# Refining a minibinder against a class A sortase

The target is the class A sortase of Latilactobacillus sakei.

Target sequence: MADDNAPQPTYWDEDTRGITVGKLAIPSVGIKLPIIKGIGQTNGHDNMLTAAVTNKQGQTMGKRNYVLSSHDIAQENVLFSPLGQTKVGAAIYLTDTKQVYTYRVISRKTVKANQVAILDDVRQKRLVTLYTCDPDGEIVNGQTYERTVVVGELVQTTKASAKTLARF

Starting binder: MRFRAVRLRGIRRVFALLARSDGGTVMVAVLRESPEDPRKLILLDLFNVAESEEEAAKEYLRRFARDSGLEVVEE

Structure prediction before any mutation:
Amino acid sequence: MADDNAPQPTYWDEDTRGITVGKLAIPSVGIKLPIIKGIGQTNGHDNMLTAAVTNKQGQTMGKRNYVLSSHDIAQENVLFSPLGQTKVGAAIYLTDTKQVYTYRVISRKTVKANQVAILDDVRQKRLVTLYTCDPDGEIVNGQTYERTVVVGELVQTTKASAKTLARF
Amino acid sequence: MRFRAVRLRGIRRVFALLARSDGGTVMVAVLRESPEDPRKLILLDLFNVAESEEEAAKEYLRRFARDSGLEVVEE
């Protein structure tokens, strides 16, 4: 028989899909969300309807460009809907329950869907990037909505404790 | 259905994963290969469309790939 079992590239192999890996807080705009690893569905609904999801396989909090996405739901103050109100200098907190990672916002931009390079790692930088996805994608004339991108730079890592975790 | 696009050197492959959701919707995830490790994926977009709009979503994804100079591979 021909060798039909030749290895194929694995582009998304995530046994922990749907597993909470931490929490996100941006107090200045009232964002508090669990972080779920990778894409997936819970009870038939995409995980961005209840959480921020990790965009990049193998990303680690506090290193490189850690990227999270969630939905912007028009006329609701949930998920990443208030993300566009985030100002430069605001604090972004992440936790993996062992450490708390404090970032300060260094930019907020509006980008189009095809500007994908903003998600890439930046040499010698420790960043968090948060951006919006429209949950009810409107595909009109081959376009989707613009999205908000907020970038923060790591300024502190502290040990998790009941006090430091209270903000989540 | 997945879309995978390949261009000559320096071009990242792009995929779309379509999965049924509750209530007559289809989840659409758009992913690309990481420029640092082509075995890893980066989620670019995630949205939902009605099942009745699935063909429009596929056509959008084909146009997105063409406009980006990418080759569509459907499975």

Every structure and every effect on binding described here is a computational prediction, not a measurement.

## Candidate 1

The replacements are L41Y/Y60F. Binder L41, on strand 4, hydrogen-bonds through its backbone to target Q57, and Y60, on the helix, rests against target I139.

The candidate scores about level with the starting design, which remains the baseline. Y41 reaches target Y11 but keeps only part of the bonding to Q57, while F60 touches target I139 and Y145. The added aromatic packing may merely offset the lost backbone pairing.

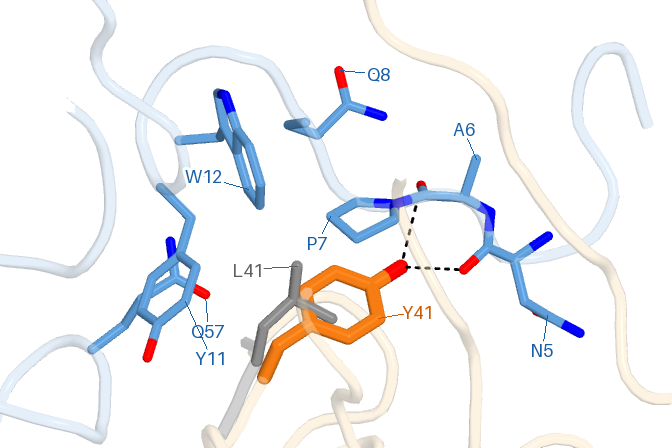
L41Y near target Y11, W12 and Q57, with the old side chain gray, the new one orange and target residues blue. Dashes in these pictures mark polar contacts in a single prediction; the text goes by what most predictions agree on, which may be fewer bonds.

## Candidate 2

R4W/N48E changes binder R4, which has no steady partner, and N48 on strand 4, which hydrogen-bonds to target D46 and pairs with the backbone of target P135.

The calculation disfavors this pair and cannot place the binder confidently. Glutamate may be repelled by the acidic target D46, although the tryptophan could also be responsible.

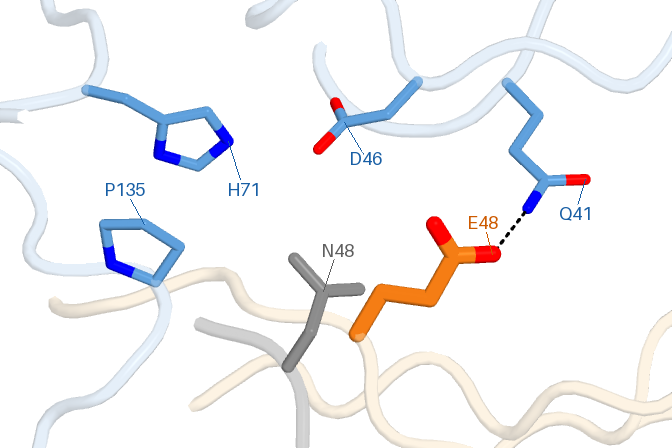
N48E beside target D46, H71 and P135.

## Candidate 3

In S21L/K40I, the old serine on strand 2 hydrogen-bonds to target Q41, and the old loop lysine lies against target Q57.

This candidate is predicted to bind more tightly and becomes the baseline. L21 spreads over target Q41, G44 and D46, whereas I40 only grazes target K56 and Q57, and binder L41 loses its bonds to Q57. The broader packing of leucine is a plausible source of the gain, but neither replacement is tested alone.

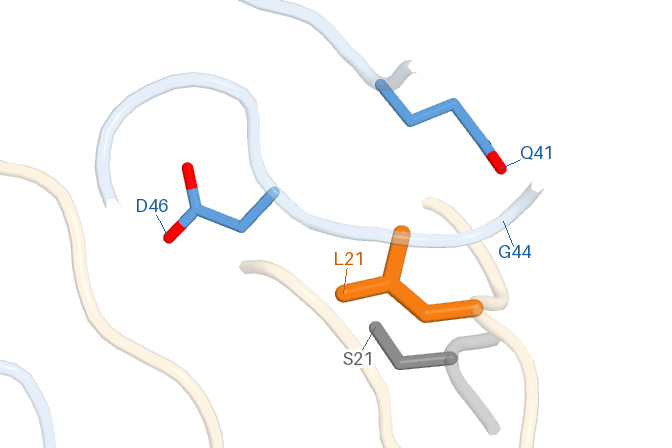
S21L with target Q41, G44 and D46.

## Candidate 4

L21W/R32V/F47I alters three strands. Binder L21 covers target Q41, G44 and D46, R32 forms a salt bridge with target D120, and F47 touches target I139.

The result scores far below the baseline, with no reliable binding position. Valine cannot keep the salt bridge, and tryptophan may be too bulky at position 21, but the effects cannot be separated.

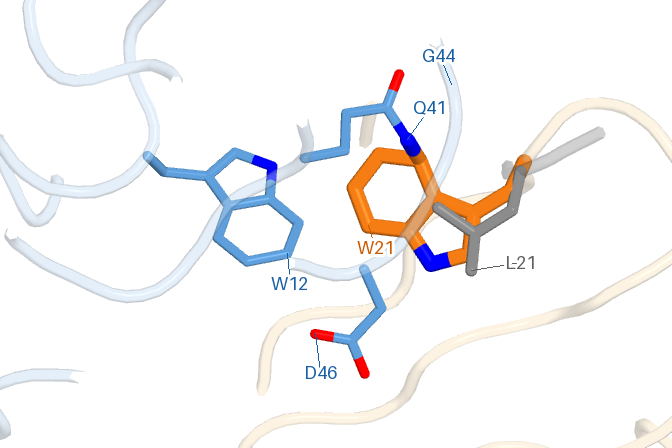
L21W among target W12, Q41, G44 and D46.

## Candidate 5

Next comes I11Q/F64W. Binder I11 sits in a loop without lasting target contact, while F64 on the helix leans on target N114 and Y145.

The pair is favored by the calculation, and both replacements enter the baseline. Q11 also finds no partner, and W64 only brushes target N114. Elsewhere, binder L46 gains contact with target D46, while binder D22 loses its backbone pairing with target G44. These contacts do not explain the improvement.

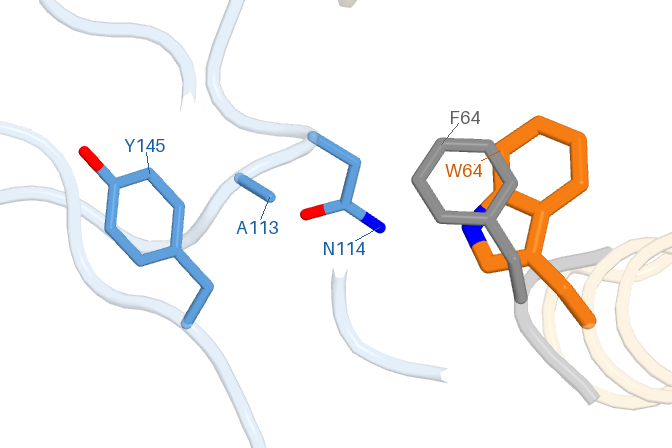
F64W next to target A113, N114 and Y145.

## Candidate 6

M1N/D22V/M27H replaces binder M1, which makes no steady contact, D22, whose backbone bonds to target Q41, and M27 on strand 3, which touches target D46.

Predicted binding is far weaker, and the binder's placement becomes uncertain. Histidine may be a poor substitute for the flexible, nonpolar M27, though any of the three changes could contribute.

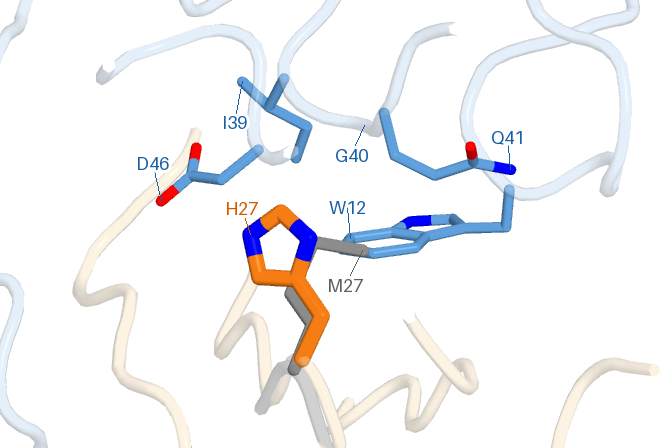
M27H with target W12, I39, G40, Q41 and D46.

## Candidate 7

A19T/L46F enlarges two binder side chains. A19 on strand 2 has no consistent partner, and L46 on strand 4 nestles against target I39, D46 and M48.

The calculation strongly disfavors the combination and yields no trustworthy complex. Either larger residue might crowd its surroundings, and this pair alone cannot show which.

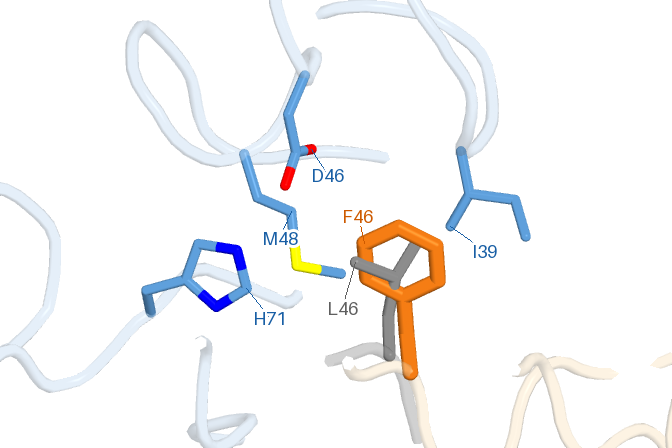
L46F near target I39, D46, M48 and H71.

## Candidate 8

D22V/I42T/L46F combines two earlier replacements with a new one. In the baseline, the backbone of D22 bonds to target Q41, I42 on strand 4 touches target K56, and L46 meets target I39, D46 and M48.

This candidate scores above the baseline and takes its place. The binder shifts, and F46 settles among target M48, S69, S70, H71 and Y131, a site that appears to suit an aromatic ring. V22 pairs with the backbone of target G44 and touches target H45, while T42 stays on target K56. Binder F3 and L17 now reach target W12, and M1 reaches target Q41, although strand 4 gives up some backbone bonds.

D22V and L46F each appeared in a strongly disfavored candidate, so a poor result for a group does not rule out its members.

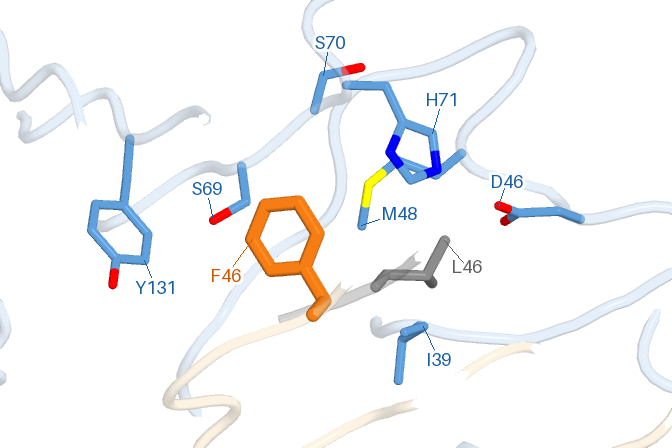
L46F amid target M48, S69, S70, H71 and Y131.

## Candidate 9

I40S/V49S puts serine in place of binder I40, which lightly touches target Q57, and V49 on strand 4, which rests on target Q143.

The candidate is predicted to bind far more weakly. Neither serine holds a contact, and the binder moves, separating M1 from target Q41 and L21 from target D46. The branched nonpolar side chains may help hold strand 4 in position.

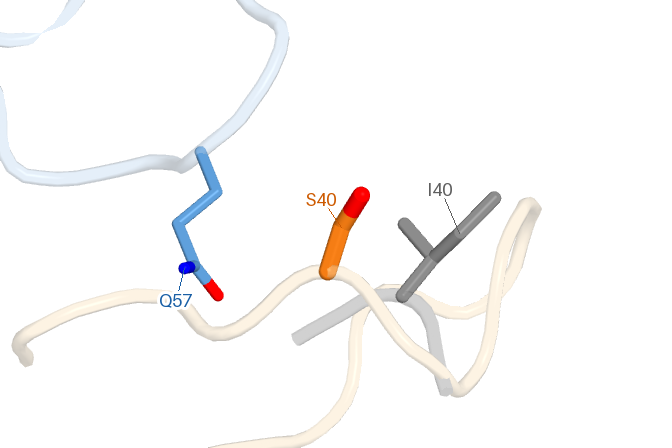
I40S beside target Q57.

## Candidate 10

A19T/V49T introduces two threonines. Binder A19 now lies against target W12, and V49 against target Q143.

The pair scores far below the baseline. In a shifted complex, T19 touches target Q41 instead, T49 has no steady partner, and binder F3 leaves target W12. Threonine is about the size of valine, so polarity may be the difficulty at position 49, as with serine, while position 19 may lack room.

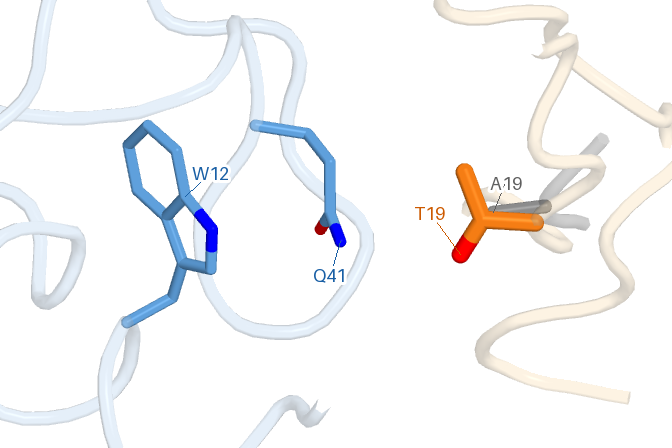
A19T with target W12 and Q41.

## Candidate 11

With A19T/N48L, the residues exchanged are binder A19, lying on target W12, and N48, hydrogen-bonded to target D46.

This candidate is heavily disfavored by the calculation, and no dependable arrangement emerges. Leucine cannot reproduce asparagine's side-chain hydrogen bond. A19T is also suspect, having fared badly with three different companions, though never alone.

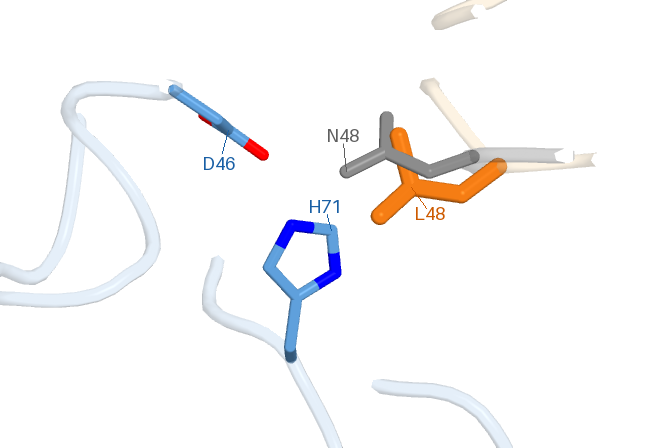
N48L near target D46 and H71, with the variant laid onto the earlier design's pose.

## Candidate 12

M1N/R2A/M27H acts on the binder's N-terminus and strand 3. M1 touches target E14 and Q41, R2 has no regular partner, and M27 spans target W12, I39, G40 and D46.

Binding is predicted to be much weaker, and the binder has no well-defined position. Losing both methionines probably removes adaptable packing that shorter, more polar residues cannot supply.

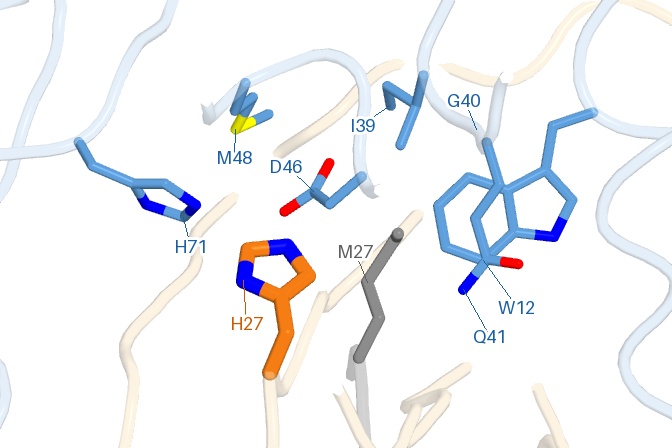
M27H among target W12, I39, G40 and D46.

## Candidate 13

M1N/E59Q changes binder M1, in contact with target E14 and Q41, and the helix residue E59, which meets target N141.

The candidate falls far below the baseline, leaving no credible complex to inspect. E59Q preserves shape but removes a charge, which could matter. The recurrence of M1N in poor candidates suggests that it contributes too.

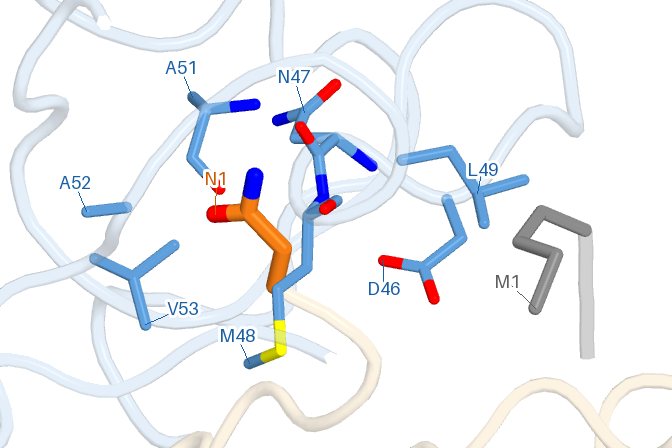
M1N near target D46, M48 and V53, with the variant laid onto the earlier design's pose.

## Candidate 14

In F3L/R7K/L21M, binder F3 on strand 1 starts out against target W12, R7 lacks a steady contact, and L21 covers target Q41, G44 and D46.

Conservative as they look, these replacements are strongly disfavored by the calculation, and the binding position is unresolved. Position 3 may need a ring against the target tryptophan, or position 21 may prefer leucine's branched shape.

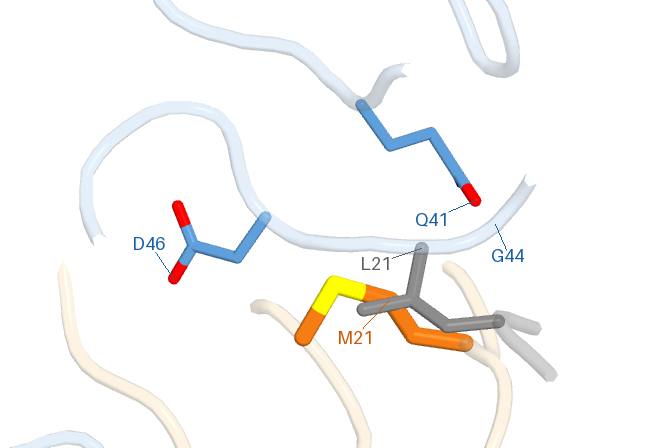
L21M beside target Q41, G44 and D46.

## Candidate 15

M1N/A56N places asparagine at binder M1, which lies on target E14 and Q41, and at A56, where the helix touches target N141.

The pair is predicted to bind far more weakly. N1 only skims target Q41 and G44, and N56 meets target I139 instead. As the binder shifts, F3 loses target W12 and L41 loses its backbone pairing with target Q57. Poorer N-terminal packing or extra bulk on the helix could drive the movement.

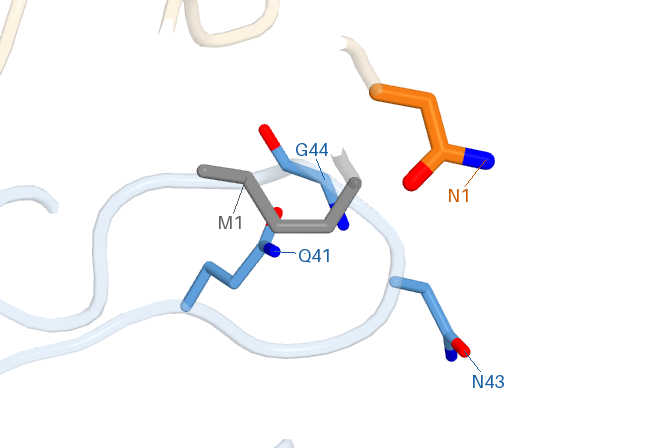
M1N near target Q41, N43 and G44, with the old binder laid onto the new pose.

## The resulting design

Candidate 8 is the best overall and scores far above the start. It carries I11Q/S21L/D22V/K40I/I42T/L46F/F64W, and its interface is predicted with confidence.

Final binder: MRFRAVRLRGQRRVFALLARLVGGTVMVAVLRESPEDPRILTLLDFFNVAESEEEAAKEYLRRWARDSGLEVVEE

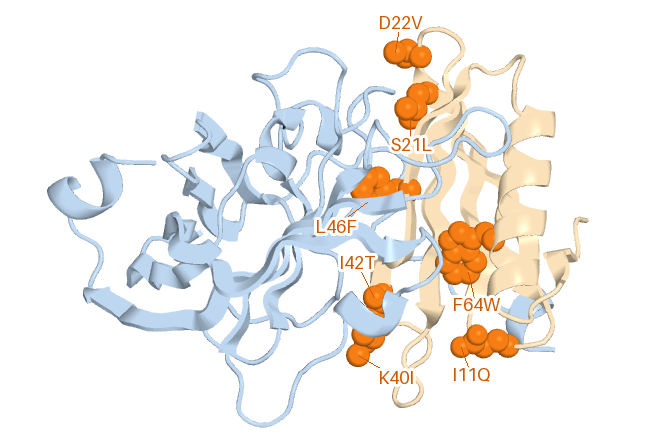
The whole final complex, with the target pale blue, the binder pale orange and side chains that differ from the start as orange spheres.

## What this target wants from a binder

The predictions favor a strand 4 whose backbone bonds to target Q57, N55 and Y131 through binder L41, L43 and L44. Along that strand, they favor an aromatic F46 near target M48, H71 and Y131, a neutral hydrogen-bonding N48 facing target D46, and a nonpolar V49 on target Q143. Salt bridges join binder D45 to target R147 and binder R32 to target D120.

Around target W12 and the loop from I39 to D46, the favored binder surface is nonpolar: methionines at 1 and 27, a ring at 3, a small alanine at 19, leucines at 17 and 21, and valine at 22. On the helix, aromatic Y60 and W64 lie against target Y145 and hydrogen-bond to target R147 and A113, respectively.

The predictions argue against polar replacements at binder positions 1, 27 and 49, extra bulk at 19, going beyond leucine's size at 21, and giving up F3, R32 or N48. Because every replacement was made alongside others, each of these preferences remains an inference.